The binder, a nanobody, covers a mostly helical surface on a hemerythrin-like domain-containing protein from an unclassified Rhizobium. The surface brings together the target's N-terminus, a largely hydrophobic helical stretch further along the chain, and part of the C-terminal helix.

Target sequence: MQAVRLIHAGKMALCAELEDIADRLPGNVDELACLSLAERLLPGLRHAHAYEENVLFPLYDQIASYDRASLSTDRLRTEHVADAFFADDITAMLFELGHAGRLRDPETFGFMLRGFFEGLRRHVAFEVEHVAAVIADRTVRSLT

Starting nanobody: EVQLVESGGGLVQAGGSLRLSCVASGISIKNTLMAWYRQPPGNERDWVATILVDLIVYADSVKGRFTVSRDNAKNTLYLQMNSLEPEDTATYYCWDDEEDIWGQGTLVTVSS

Structure prediction before any mutation:
Amino acid sequence: MQAVRLIHAGKMALCAELEDIADRLPGNVDELACLSLAERLLPGLRHAHAYEENVLFPLYDQIASYDRASLSTDRLRTEHVADAFFADDITAMLFELGHAGRLRDPETFGFMLRGFFEGLRRHVAFEVEHVAAVIADRTVRSLT
Amino acid sequence: EVQLVESGGGLVQAGGSLRLSCVASGISIKNTLMAWYRQPPGNERDWVATILVDLIVYADSVKGRFTVSRDNAKNTLYLQMNSLEPEDTATYYCWDDEEDIWGQGTLVTVSS
């Protein structure tokens, strides 16, 4: 499952970039990093969400129906919607920060950033452990 | 070198059928995750269907009309398209997850 590994690595890289921005607030702003990330955050998430919702989640849901598992991908789809809205708000503030070099309330933005990237890290960890791993295990069992 | 080559596209009237083929070389498709995508003119690629071993899942827009199958002896993936609609007009691509490669595509045109 190469594409899902690349998508998850991409999300983790975005989290690291967001964390670096948050760690530099309020006074050590890297304006170019803010603008670069503002351009990439939501498109990167949308690309990842499309693959996960079209390919990964339907495969998992089919396996889970056979195993009568209680977990469905409905919660993960809901988290994708919330993350996209949150990323849109963060994008707007990254543009403001990158253009102006400062924000009116950098402490609140720091909390927003940390809430977002910690939530995204937990979301990726869950997908790796409970969705991608289940699909990969089915593939291994079928080869033997 | 890994390659995917699609074929079987063409012009068909609405309600008609086509079968697309994707011949793989340099990889075995038996146990890999593969997918069919399509790109309508002037639009982004849309997911159509995925196969992983015995698991097959379809986009809602094609369920009941399209069927994916595999011939392991020929290392070939198929897309049987029935009850074609003008909205199915697109270049169809097969994709392999392991190598993250695409074929060149085959054009399907559905006329009314």

All structures and binding outcomes here come from prediction, not measurement. Residues are numbered sequentially along each chain, rather than by an antibody scheme. Each mutant is compared with the baseline, the best design up to that point.

## Mutant 1: I56R

The CDR2 swap I56R is predicted to improve binding over the starting design. Isoleucine and arginine both hydrogen-bond to target Q62 through the binder's backbone, so the contacts do not explain the gain. A charged side chain may simply suit these surroundings better than a hydrophobic one. R56 joins the baseline.

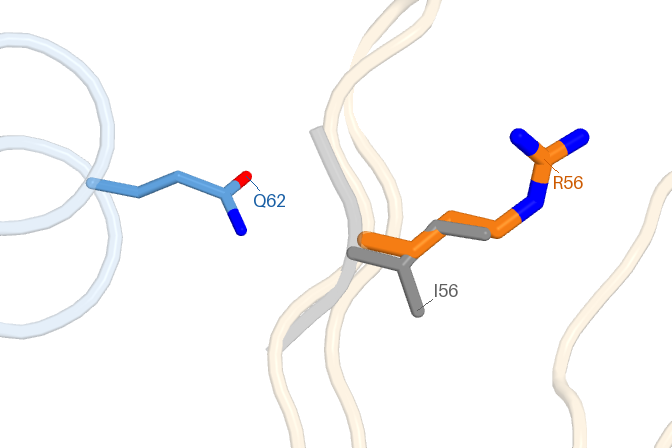
I56R beside target Q62, with the old side chain in gray, the new one in orange and the target in blue. Here and below, any dashes link polar atoms that lie close in one sampled model; the discussion ignores those that don't recur across predictions.

## Mutant 2: R56N

At the same position, R56N scores level with the baseline. The backbone hydrogen bond to target Q62 gives way to a glancing contact, at no clear cost. That bond appears dispensable here, and a positive charge does not seem necessary either, since neutral, polar asparagine does about as well. R56 stays.

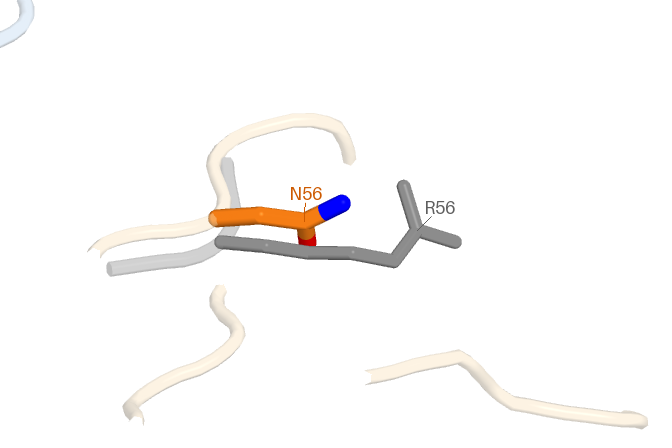
R56N, with no target residue near enough to be drawn.

## Mutant 3: V57M

V57M, next along CDR2, comes out far behind in the prediction. Valine rests against target P58, L59 and Q62, whereas the methionine mutant cannot be placed reliably on the target, leaving no new contacts to interpret. One possibility is that the longer side chain does not fit so close to the helix. The baseline keeps V57.

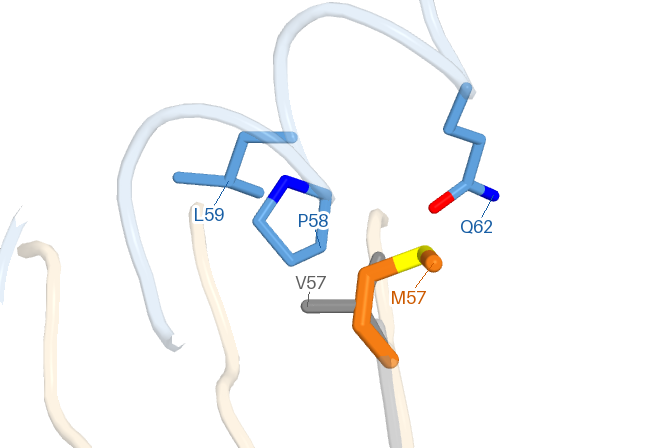
V57M with target P58, L59 and Q62.

## Mutant 4: D100Q

In CDR3, D100Q outperforms the baseline in silico. Aspartate has no persistent contact with the target, while glutamine lies against Q2 and L6 of the first helix. Its extra methylene and neutral amide plausibly let it reach a partly hydrophobic surface that suits a carboxylate poorly.

The interface also shifts elsewhere, which may contribute. Binder D97 gains a hydrogen bond to the backbone of target M1, and binder L33 loses its contact with M1. Binder W47 and T50 pick up target V55 while letting go of P58 and L59, respectively. Q100 is carried forward with R56.

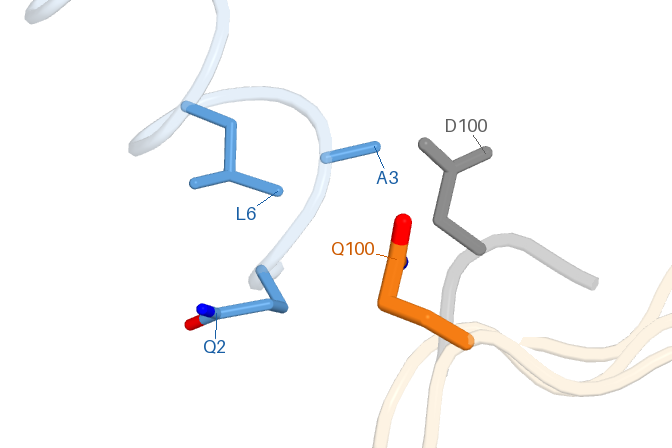
D100Q with target Q2, A3 and L6.

## Mutant 5: D97M

The CDR3 swap D97M is expected to reduce affinity sharply. Aspartate hydrogen-bonds to the backbone of target M1, Q2 and A3, and with methionine the prediction finds no dependable binding arrangement. A carboxylate is a good partner for the exposed backbone NH groups at the start of a helix. Methionine cannot fill that role, so the swap probably removes an anchor. D97 stays.

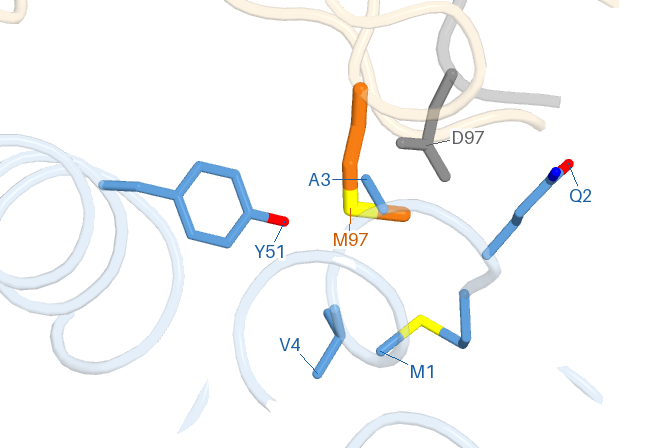
D97M with target M1, Q2, A3, V4 and Y51.

## Mutant 6: N31Y

N31Y in CDR1 leaves predicted binding essentially unchanged. Both side chains touch target L143 near the C-terminus, and the aromatic ring finds no additional partner. The hydrogen bond from binder D97 to the backbone of target M1 drops out without a net penalty. The swap is not kept.

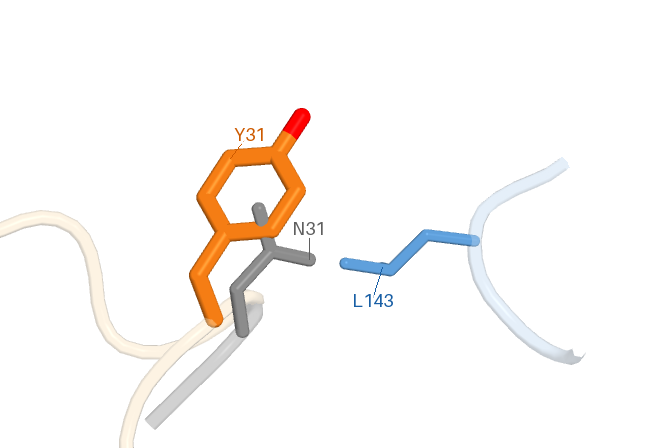
N31Y beside target L143.

## Mutant 7: L33F

Also in CDR1, L33F scores below the baseline. Leucine only grazes target M1, Y51 and L59, while phenylalanine presses against these and V55. Elsewhere, however, binder N31 loses target L143, and binder D97 loses its hydrogen bond to M1.

The ring may act as a wedge, making local contacts while disturbing the wider fit. The M1 bond alone is an unlikely explanation, because mutant 6 loses it and holds level. L33 remains.

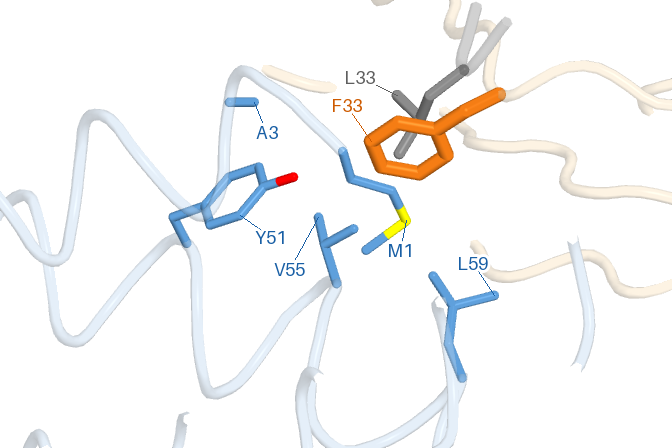
L33F with target M1, A3, Y51, V55 and L59.

## Mutant 8: V57T

Back in CDR2, V57T comes out ahead in the prediction. Threonine touches target P58 and L59, just as valine does in the baseline. Around it, binder L33 gains contact with target V55, binder W95 gains target Y51, and binder T50 moves from V55 back to L59.

Threonine keeps valine's compact, beta-branched shape but replaces a methyl with a hydroxyl. No new hydrogen bond appears, so the benefit may come from the way neighboring residues settle. T57 joins R56 and Q100 in the baseline.

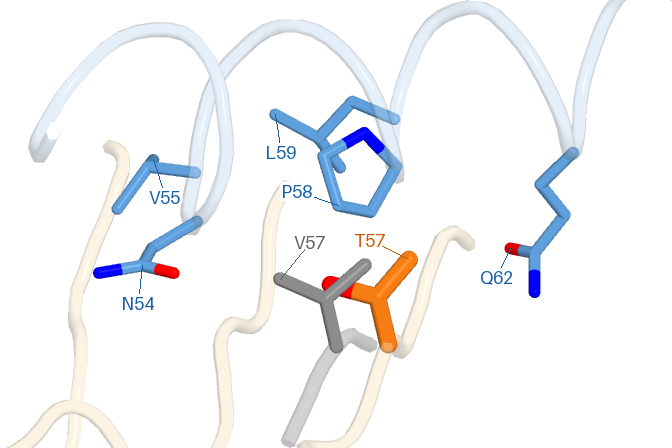
V57T with target N54, V55, P58, L59 and Q62.

## Mutant 9: T32D

The CDR1 swap T32D ties with the baseline in silico. Neither threonine nor aspartate keeps a lasting contact with the target, so the added negative charge presumably has little to act on. T32 is retained.

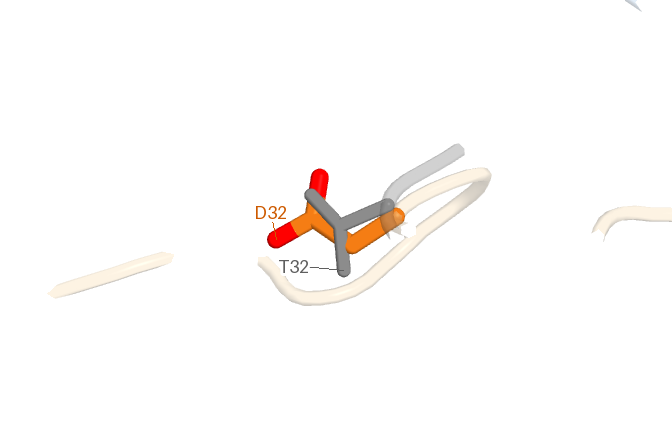
T32D, with no target residue close enough to show.

## Mutant 10: T57R

T57R in CDR2 is predicted to impair binding. Arginine keeps the contact with target P58 but trades L59 for Q62, and neighboring binder R56 loses its backbone hydrogen bond to Q62. Together with the methionine result, this suggests that a long side chain fits poorly here, whether charged or hydrophobic. T57 stays.

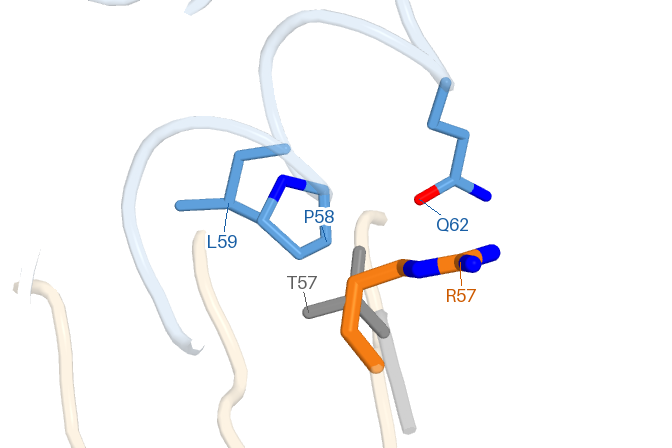
T57R with target P58, L59 and Q62.

## Mutant 11: N31Y

N31Y, now on the baseline containing T57, again makes no clear difference to the prediction. Tyrosine meets target L143 as asparagine does, this time with no contacts lost elsewhere. It therefore seems unlikely that the lost hydrogen bond in mutant 6 masks a benefit from the ring. N31 remains.

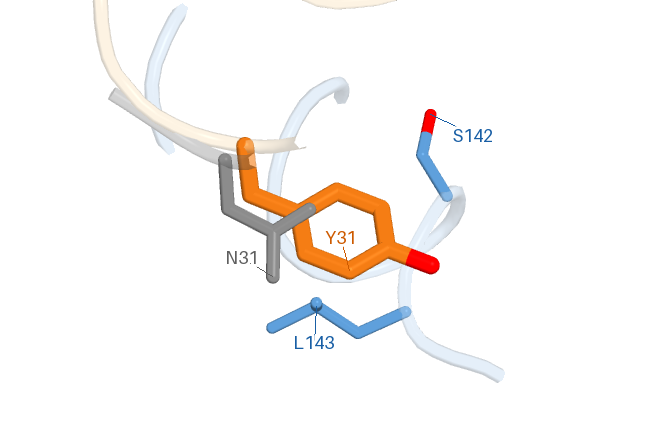
N31Y with target S142 and L143.

## Mutant 12: D54L

With D54L in CDR2, expected affinity holds steady. Aspartate forms a salt bridge with target R138, whereas leucine makes no consistent contact. Surface salt bridges often contribute little because water solvates the separate charges well, and that may be the case here. The baseline keeps D54.

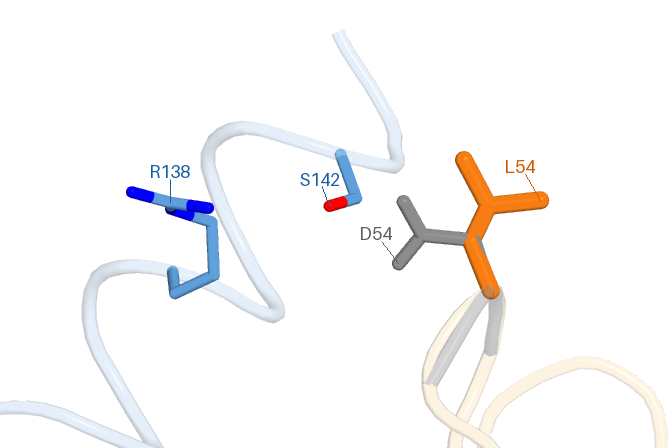
D54L with target R138 and S142.

## Mutant 13: L55I

The CDR2 swap L55I scores on a par with the baseline. Both isomers nestle against target L59, Q62 and I63. This mostly hydrophobic patch appears to accept an aliphatic side chain of this size with either branching pattern. L55 stays.

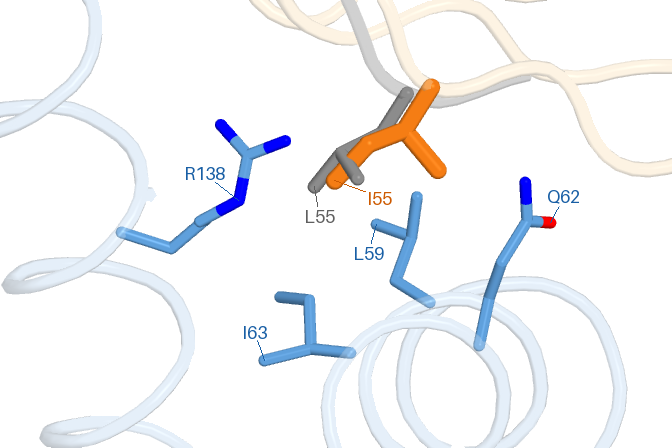
L55I with target L59, Q62, I63 and R138.

## Mutant 14: N31R

In CDR1, N31R comes out even in the prediction. Arginine preserves the contact with target L143, and binder V53 now reaches L143 too, without evident benefit. With an amide, an aromatic ring and a positive charge all performing alike, position 31 looks tolerant. The swap is not carried forward.

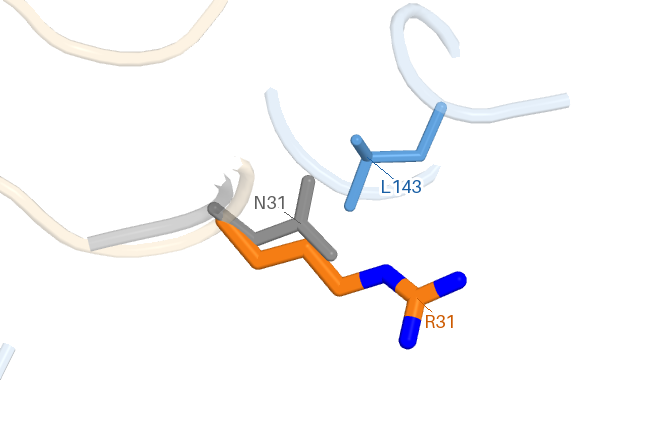
N31R beside target L143.

## Mutant 15: D97M

Repeated on the baseline containing T57, the CDR3 swap D97M underperforms by a wide margin in silico. Aspartate holds the backbone of target M1, Q2 and A3, and the methionine mutant again yields no trustworthy placement. The gain from T57 evidently cannot make up for losing this aspartate. D97 is retained.

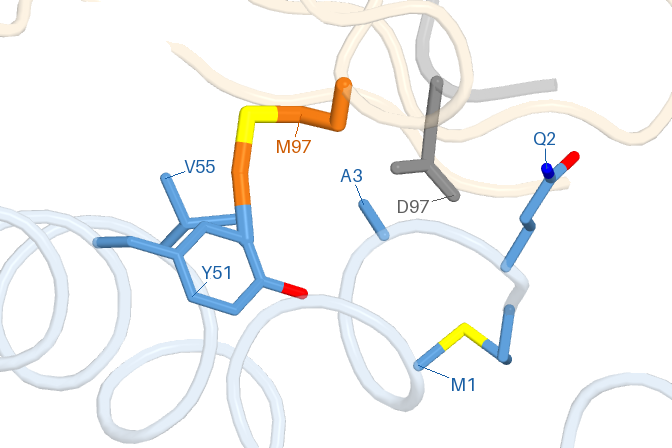
D97M with target M1, Q2, A3, Y51 and V55.

## The resulting design

The best design overall carries I56R, V57T and D100Q. It scores far above the starting nanobody, and its interface is predicted with confidence.

Final sequence: EVQLVESGGGLVQAGGSLRLSCVASGISIKNTLMAWYRQPPGNERDWVATILVDLRTYADSVKGRFTVSRDNAKNTLYLQMNSLEPEDTATYYCWDDEEQIWGQGTLVTVSS

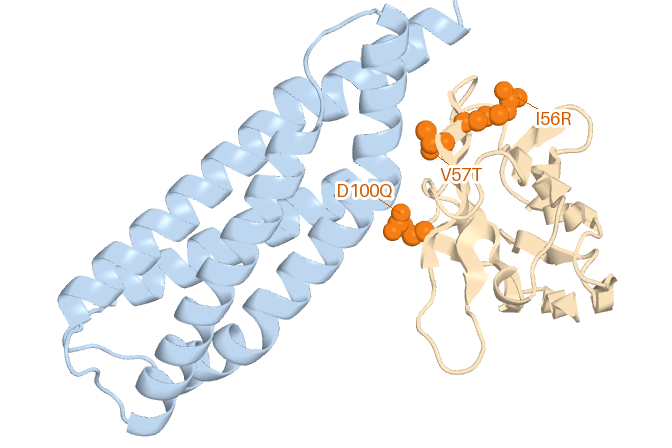
The whole final complex, with the target in pale blue, the binder in pale orange and the changed side chains R56, T57 and Q100 as orange spheres.

## What this target wants

At the target's N-terminus, the predictions favor aspartate at binder position 97, hydrogen-bonded to the backbone of M1, Q2 and A3. Nearby they favor glutamine over aspartate at position 100, where it reaches target Q2, A3 and L6.

Against target P58 and L59, they favor a small, beta-branched residue at binder position 57, with threonine the best of those tried. At position 56, arginine is preferred to isoleucine, and asparagine does about as well as arginine. Either leucine or isoleucine at position 55 covers target L59, Q62 and I63. Binder W47, T50, L52, V53 and W95 also line the modelled interface, but their preferences are untested.

The swaps tried at binder positions 31, 32 and 54 leave predicted binding about the same, even when the salt bridge to target R138 is lost. The changes to avoid, by these predictions, are methionine at 97, long side chains such as methionine or arginine at 57, and phenylalanine in place of leucine at 33, where extra local contact comes with a poorer overall result.